The target is a phosphoesterase from Bacilli, with this sequence: MEKKIAIISDIHGNHSALEAVFKEIDADPTIEHIYCLGDLIGIGYETNKVLNLLLSHDNVSYVMGNHDEAIIDILAGREPYSRKKEKEHHEWIAAHLDRKYLPFLLSLPTTLSAEYNGKHLFLIHYHLDERGTFLPVDYEPTDKKLDFLYRASNADIVCFGHHHVIHHFKTKKRLYLNPGSLGCYHKPLASYTILTIGNRGEMNIVFREVPYENKEFLQGYIRLNVPDSDYFLKTFHGNQHLKYL

The starting binder is a nanobody (VHH): DVQLVESGGGLVHPGGSLRLSCAASGRTSNINVMGWFRQAPGKDREFVAAIRLFGDKAYYADSVQGRFTISRDNDKNSVYLQMNSLKPEDTAVYYCAAHIPSYRGSPSYGFQYWGRGTQVTVSS

Backbone model:
């Protein structure tokens, strides 16, 4: 029996984008599970709406991203990885987070493994060093670099996020994929991926981009005085908000 | 399966201290977080403290920050809650909880395994 799963990543507090993606996923009853590769929150500000929508689905599994971890650390009175303006932003997000979600966020694992039709999936937010710290983003990834990073792994497919860029590498050892960012892009398009694993283990990947209405979300940065809004709107949303001025 | 057994509860005067223990047994190798919740009569169960086992990072509710310390035993599947400067409002049944991430079926958004609880009473 063919197995069909959805892979999402880097929602970053964008409820409007998540809602559009879930409408499309929920319309296909053959999708049996959703994997979220982390960064549910941070950058965007619709934190509680995103968490509520995620938790309204009983078929989603998660790994923890770096923004998720930073916000958890702040809630616990610990020093996050983030500094200066980014730390101020994370503090703002933490201050507006409903603490009823804290136990859920604390439950997020660093990695997940799954098996479908004899194929082993490995799910991680991004590549880790030997200390368990995320490596710096590699802006020029290659199949050789990825095979080296995962040389000790027996996974048939490695799914990761963080970079906010779609990745698709097939090597003699395995597939590597990044679904891109669901919540951060320079167009009003939300990314996710469908992975299909056939009865004999044949793997098929479809990258999807879902249109969504982003006006209210982008304007909310200014309306709510989200710290460092200009930076986030430029860097993660391509200044799309300027079209609505 | 995972079983959790709490101990160390009791009666104490305000300003006193207690140390709760939670022993985990069974299939414990995949636990990623253990913690403590509490429930006072007529109130909802609330988060108290947790320790993520990778990196031994501790997290606390605001109401107990600076007074309670969660720790774990390196050689045992046990966590401890050291409770200092206890107040009458800390009176509750304290529950140990643990979570093993799931990659199939229902999403996991909380703690999967729970102990039976131990009573802590702070009375002047």
């Amino acid at each position: 029996m063919e197995k069909k799963i959805a892979i999402i990543s880097d929602i970053h507090g964008n409820h409007s984008a998540l809602e559009a993606v879930f409408k499309e996923i929920d319309a296909d009853p053959t999708i049996e599970h959703i994997y979220c590769l982390g960064d549910l929150i941070g950058i965007g500000y619709e934190t509680n709406k995103v968490l509520n929508l995620l938790l309204s689905h009983d078929n989603v599994s998660y790994v923890m991203g770096n923004h998720d971890e930073a916000i958890i650390d702040i809630l616990a009175g610990r020093e996050p990885y983030s500094r200066k303006k980014e730390k101020e932003h994370h503090e703002w997000i933490a201050a507006h987070l409903d603490r009823k979600y804290l136990p859920f966020l604390l439950s997020l694992p660093t990695t997940l493994s799954a098996e479908y039709n004899g194929k082993h999936l490995f799910l991680i937010h991004y590549h880790l060093d030997e200390r368990g710290t995320f490596l710096p983003v590699d802006y020029e990834p290659t199949d050789k670099k990825l095979d080296f990073l995962y040389r000790a792994s027996n996974a048939d497919i490695v799914c990761f996020g963080h970079h906010h860029v779609i990745h698709h590498f097939k090597t003699k050892k395995r597939l590597y994929l990044n679904p891109g960012s669901l919540g951060c892009y320079h167009k009003p398009l939300a990314s996710y991926t469908i992975l299909t694993i056939g009865n004999r283990g044949e793997m098929n990947i479809v990258f999807r981009e879902v249109p969504y209405e982003n006006k209210e979300f982008l304007q909310g940065y200014i309306r709510l005085n989200v710290p460092d809004s200009d930076y986030f709107l430029k860097t993660f949303h391509g200044n799309q908000h300027l079209k609505y001025l | 399966d995972v079983q959790l057994v709490e101990s160390g509860g009791g009666l104490v005067h305000p300003g006193g201290s207690l140390r709760l223990s939670c022993a985990a047994s069974g299939r414990t190798s995949n636990i990623n977080v253990m913690g403590w919740f509490r429930q006072a009569p007529g109130k909802d169960r609330e988060f108290v403290a947790a320790i993520r086992l990778f990196g031994d990072k501790a997290y606390y509710a605001d109401s107990v920050q600076g007074r309670f310390t969660i720790s774990r035993d390196n050689d045992k599947n046990s966590v401890y809650l050291q409770m200092n400067s206890l107040k009458p409002e800390d009176t509750a049944v304290y529950y140990c909880a643990a979570h093993i991430p799931s990659y199939r079926g229902s999403p996991s958004y909380g703690f999967q395994y729970w102990g039976r609880g131990t009573q802590v009473t702070v009375s002047s």

Numbering runs sequentially along each chain, without an antibody scheme. No experiment stands behind these structures or outcomes; all are computed predictions.

The nanobody sits across the target helix bearing P103, F104, L106 and S107. Its CDR2 loop reaches the neighboring helix around target E69 and D73, while CDR3 extends to the strands carrying target Y35, S61 and A114. Each mutant is compared with its parent, the best design so far.

## Mutant 1: position 110

What happens to predicted binding when the binder carries G to L at position 110?

Result: It deteriorates sharply. In CDR3, the glycine only grazes target F104 and S107, and with leucine no reliable pose emerges. There may be no room for a side chain, or the loop may need glycine's flexibility.

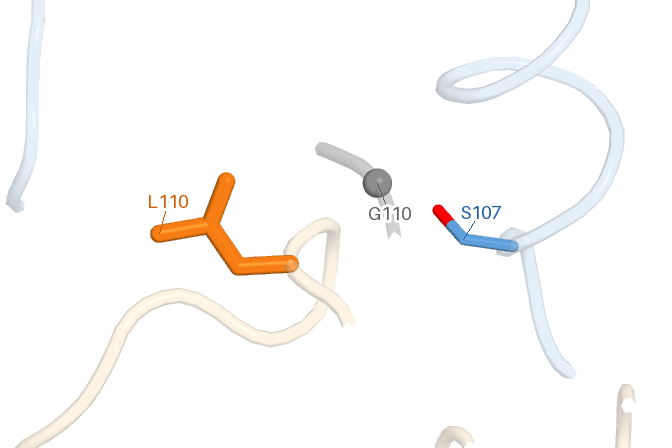
G to L at position 110 beside target S107, with the old residue gray, the new one orange and the target blue. Throughout, dashed lines are the polar contacts of just the one model drawn; the text goes by what most predictions agree on, which may be fewer bonds.

## Mutant 2: position 52

Does swapping R to N at position 52 give tighter or looser predicted binding?

Result: Much looser. The CDR2 arginine lies against target M64 and hydrogen bonds to the backbone of target L106 and L108. The mutant has no dependable pose, plausibly because asparagine is too short to reach those backbone groups.

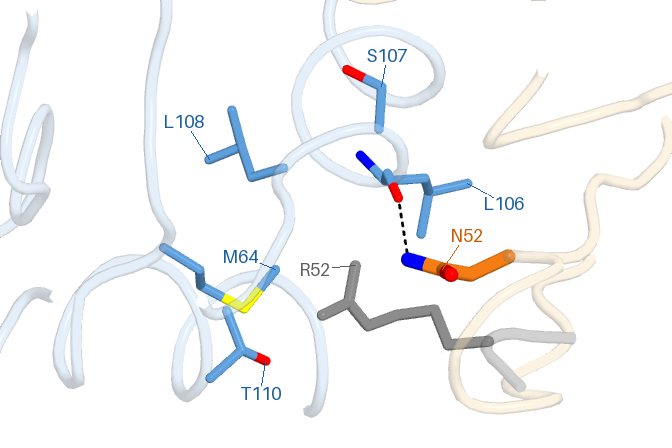
R to N at position 52, with target M64, L106, S107, L108 and T110.

## Mutant 3: positions 57 and 108

With K to W at position 57 and S to Y at position 108, is the binder predicted to become less sticky?

Result: Yes, far less. The CDR2 lysine forms a salt bridge with target E69, and the CDR3 serine brushes target V60, Y62, F104 and S107. The mutant cannot be placed confidently. Lost charge or added bulk could be responsible, but the swaps cannot be separated.

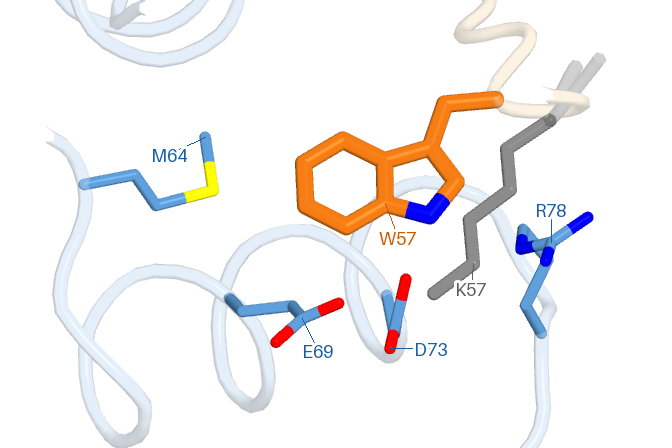
K to W at position 57, with target M64, E69, D73 and R78.

## Mutant 4: positions 105 and 111

How does predicted binding respond to G to I at position 105 with F to Y at position 111?

Result: It falls steeply. Within CDR3, the glycine skims target H33 and D58, whereas isoleucine packs against target V60 and Y62. Either ring at 111 rests on target P103. Some contacts appear elsewhere, but binder R52 leaves target M64 and binder F54 leaves target G132. Neither swap can be blamed individually.

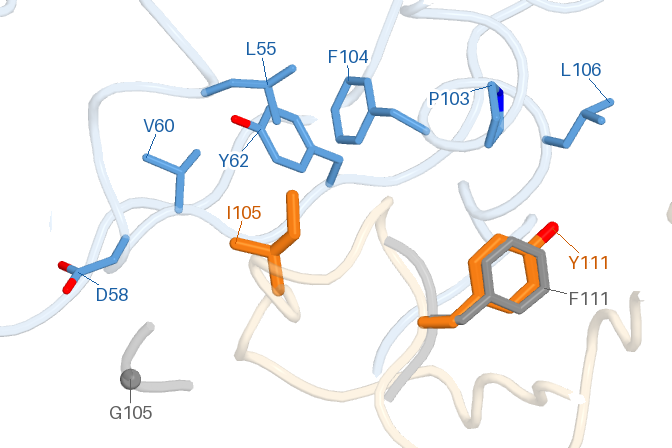
G to I at position 105 and F to Y at position 111, with the parent overlaid on the new pose near target V60, Y62 and P103.

## Mutant 5: positions 58 and 105

Should A to I at position 58 with G to T at position 105 bind more tightly or more loosely?

Result: More tightly, by prediction. CDR2 position 58 scarcely meets target R78 before or after, threonine 105 makes no lasting contact, and binder R52 loses its packing on target M64. The contacts do not explain the gain, though these beta-branched side chains might steady the loops. Both swaps pass into the new parent.

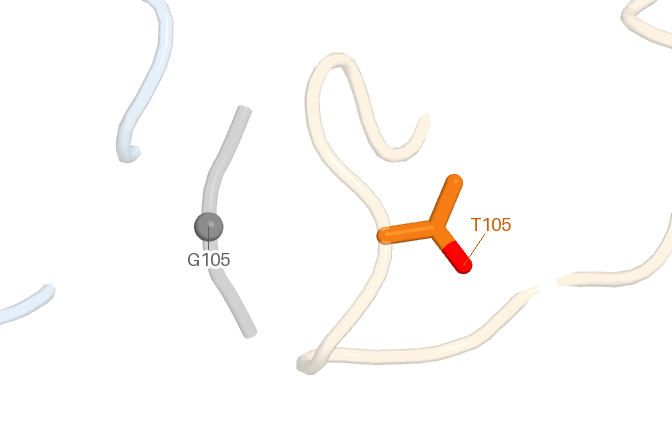
G to T at position 105, with the parent overlaid on the new pose and no target residue close enough to draw.

## Mutant 6: position 111

Does F to Y at position 111, on its own, make the modelled binder less sticky?

Result: Yes, much less. Tyrosine keeps the packing on target P103 and adds a hydrogen bond to its backbone, but the pose shifts. Binder framework residue F47 trades target L102 and L106 for P103, and binder F54 leaves target T110. Accommodating the hydroxyl seems to disturb the wider fit, which may also help explain mutant 4.

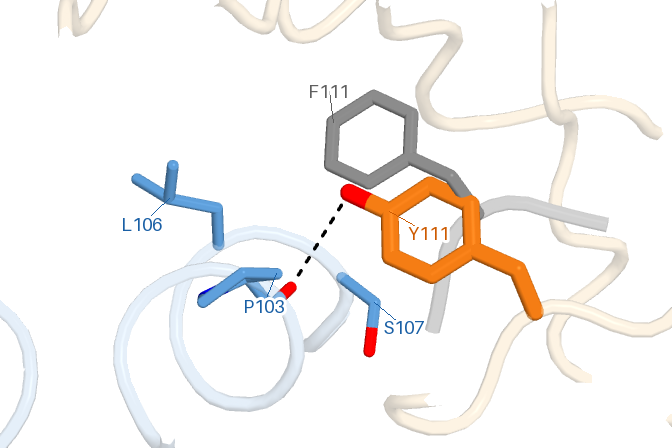
F to Y at position 111, with target P103, L106 and S107.

## Mutant 7: position 57

What does K to D at position 57 do to predicted binding?

Result: It weakens greatly. Lysine pairs with target E69 and lies along target R78, while aspartate yields no trustworthy pose. Reversing the charge probably replaces attraction to E69 with repulsion.

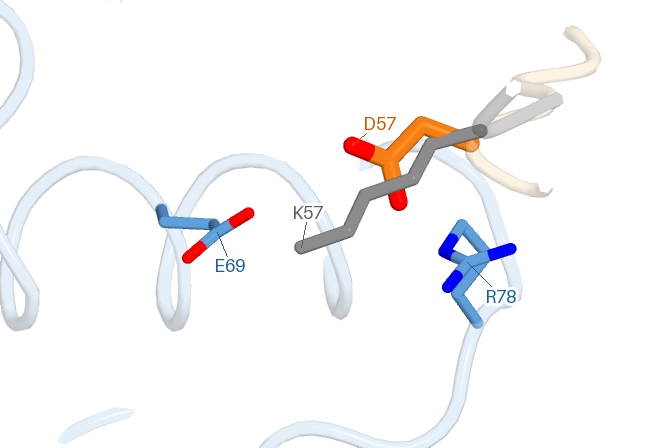
K to D at position 57, overlaid on the parent's pose near target E69 and R78.

## Mutant 8: position 59

Is predicted binding tighter or looser with Y to M at position 59?

Result: Far looser. This CDR2 tyrosine nestles among target I72, D73, A76, R78 and L106 and hydrogen bonds to D73. With methionine the pose is uncertain, probably because a flexible chain replaces neither the broad ring nor its hydroxyl.

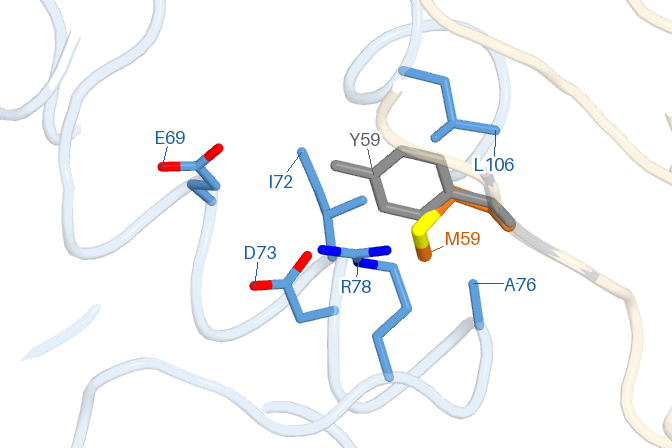
Y to M at position 59, overlaid on the parent's pose near target I72, D73, A76, R78 and L106.

## Mutant 9: position 99

With H to L at position 99, is the binder expected to become less sticky?

Result: Yes, by a wide margin. The CDR3 histidine leans on target S107, and the leucine mutant finds no convincing placement. A flat, polar ring may suit this spot better, although one contact hardly explains so large a loss.

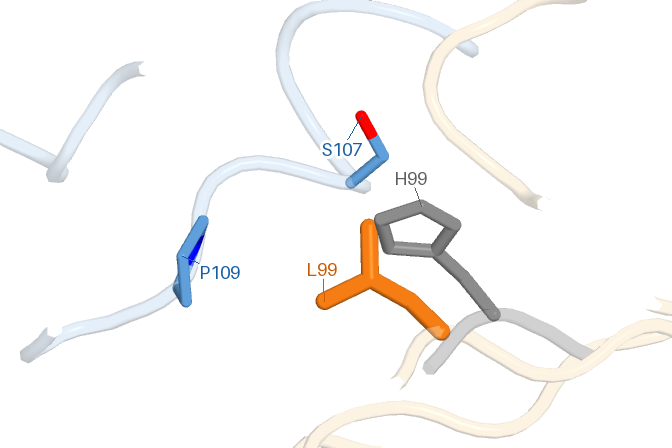
H to L at position 99, with target S107 and P109.

## Mutant 10: positions 103 and 109

What happens to predicted binding with Y to F at both positions 103 and 109?

Result: It deteriorates. CDR3 position 103 keeps its packing on target Y35 and A114 and gains backbone hydrogen bonds, but loses target Y116 and the bond to target E115. The ring at 109 moves from target L55, Y62 and F104 to K100, and binder Y59 loses its bond to target D73. Either missing hydroxyl could contribute.

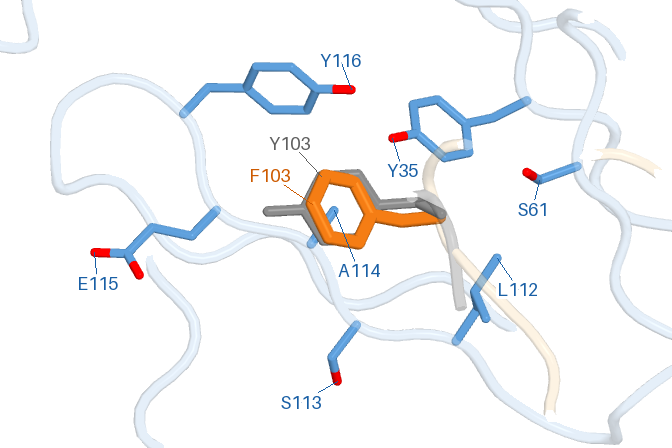
Y to F at position 103, with target Y35, S61, A114, E115 and Y116.

## Mutant 11: position 57

Does K to L at position 57 tighten or loosen modelled binding?

Result: It loosens it greatly, leaving no reliable pose. Leucine could mimic lysine's hydrocarbon stem beside target R78, but cannot pair with target E69. Together with mutants 3 and 7, this suggests that the positive charge matters.

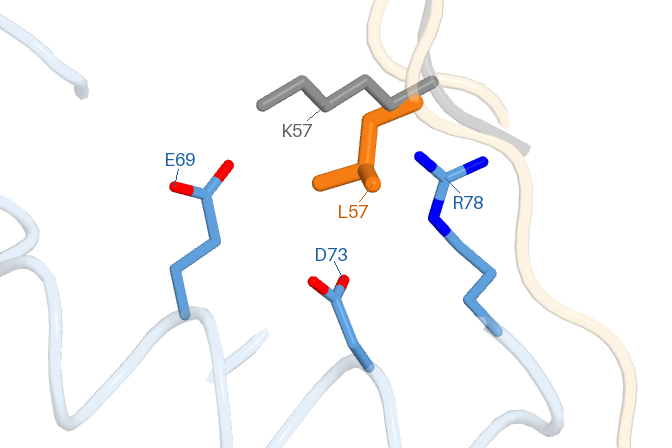
K to L at position 57, overlaid on the parent's pose near target E69, D73 and R78.

## Mutant 12: positions 58 and 101

Do I to A at position 58 and P to S at position 101 make the binder less sticky in the prediction?

Result: Yes, far less. The isoleucine only brushes target R78, while the CDR3 proline stacks against target P109. The mutant has no settled pose. Losing proline's packing and rigidity is a plausible cause, but the reversion at 58 may also count.

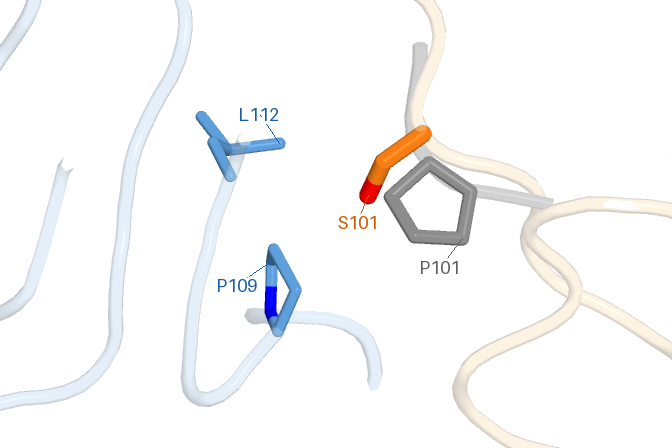
P to S at position 101, with target P109 and L112.

## Mutant 13: position 32

How does predicted binding change with N to M at position 32?

Result: It drops sharply. The CDR1 asparagine hydrogen bonds to the backbone of target S107. Methionine has no amide to donate that bond, which may be why no dependable pose emerges.

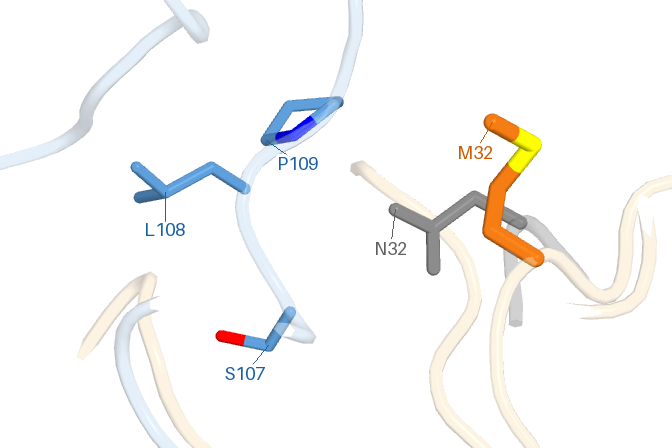
N to M at position 32, with target S107, L108 and P109.

## Mutant 14: position 55

Is the binder predicted to hold more tightly or more loosely with G to R at position 55?

Result: More tightly. The CDR2 glycine has no stable contact. Arginine packs against target G132 and hydrogen bonds to target T133 and the backbone of target R131 and G132. Its length and multiple donors seem well suited to this loop. This mutant becomes the parent.

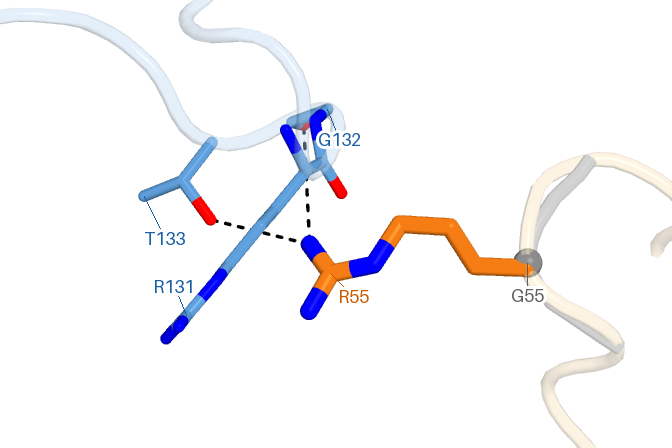
G to R at position 55, with target R131, G132 and T133.

## Mutant 15: position 103

With Y to S at position 103, does the modelled binder become less sticky?

Result: No, it becomes stickier. Serine gives up packing on target Y35 and S113, but retains the backbone bonds to target H33 and Y35 and hydrogen bonds to the S113 backbone. Binder R104 now bonds to target E115 and Y116. Removing the ring may let CDR3 settle against these strands. The swap is carried forward.

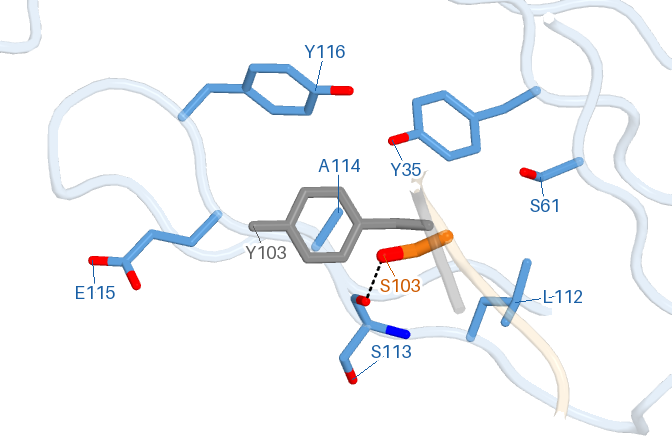
Y to S at position 103, with target Y35, S113, A114, E115 and Y116.

## Mutant 16: position 107

What happens to predicted binding with P to Y at position 107?

Result: It stays about level. The CDR3 proline packs against target Y62 and F104, whereas tyrosine merely grazes target D58. Binder T105 and S106 lose bonds to target S61 and H57, perhaps offset by a new salt bridge between binder R104 and target E32. The parent stays.

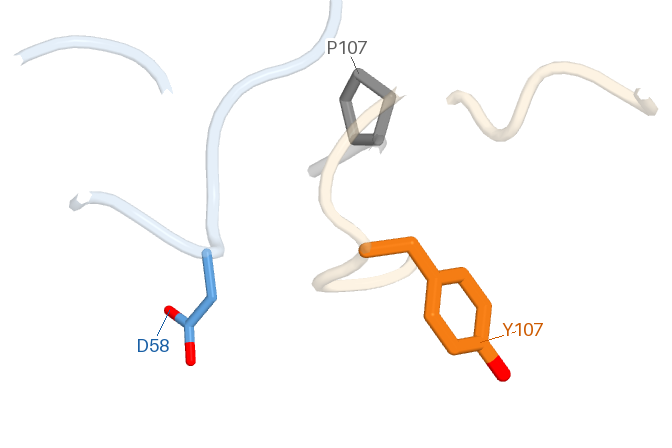
P to Y at position 107, with the parent overlaid on the new pose near target D58.

## What this target wants

The best design is mutant 15: DVQLVESGGGLVHPGGSLRLSCAASGRTSNINVMGWFRQAPGKDREFVAAIRLFRDKIYYADSVQGRFTISRDNDKNSVYLQMNSLKPEDTAVYYCAAHIPSSRTSPSYGFQYWGRGTQVTVSS

It carries G to R at position 55, A to I at position 58, Y to S at position 103 and G to T at position 105. Its modelled interface is confident, and its predicted binding is far better than the start's.

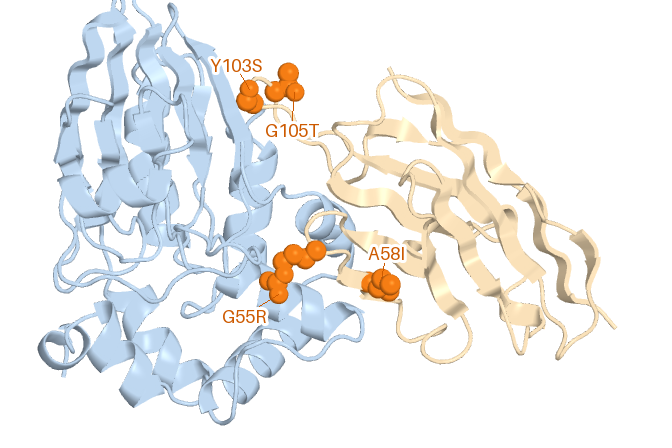
The final complex, with the target pale blue, the binder pale orange and changed side chains as orange spheres.

The predictions favor hydrogen bond donors at binder N32 and R52, facing the backbone of target L106 to L108, and at binder R55, facing the target's G132 loop. They favor a positive charge at binder 57 beside target E69, tyrosine at 59 beside target D73, and phenylalanine at 111 on target P103, where the untested binder F37 and F47 also pack against the helix. In CDR3, they support keeping H99 and G110 and placing a small polar serine at 103. Evidence for binder I58, P101, T105 and Y109 comes only from paired swaps.

The predictions argue against shortening binder R52, removing the charge at 57, enlarging G110, adding a hydroxyl at 111, or putting aliphatic side chains at 32, 59 or 99.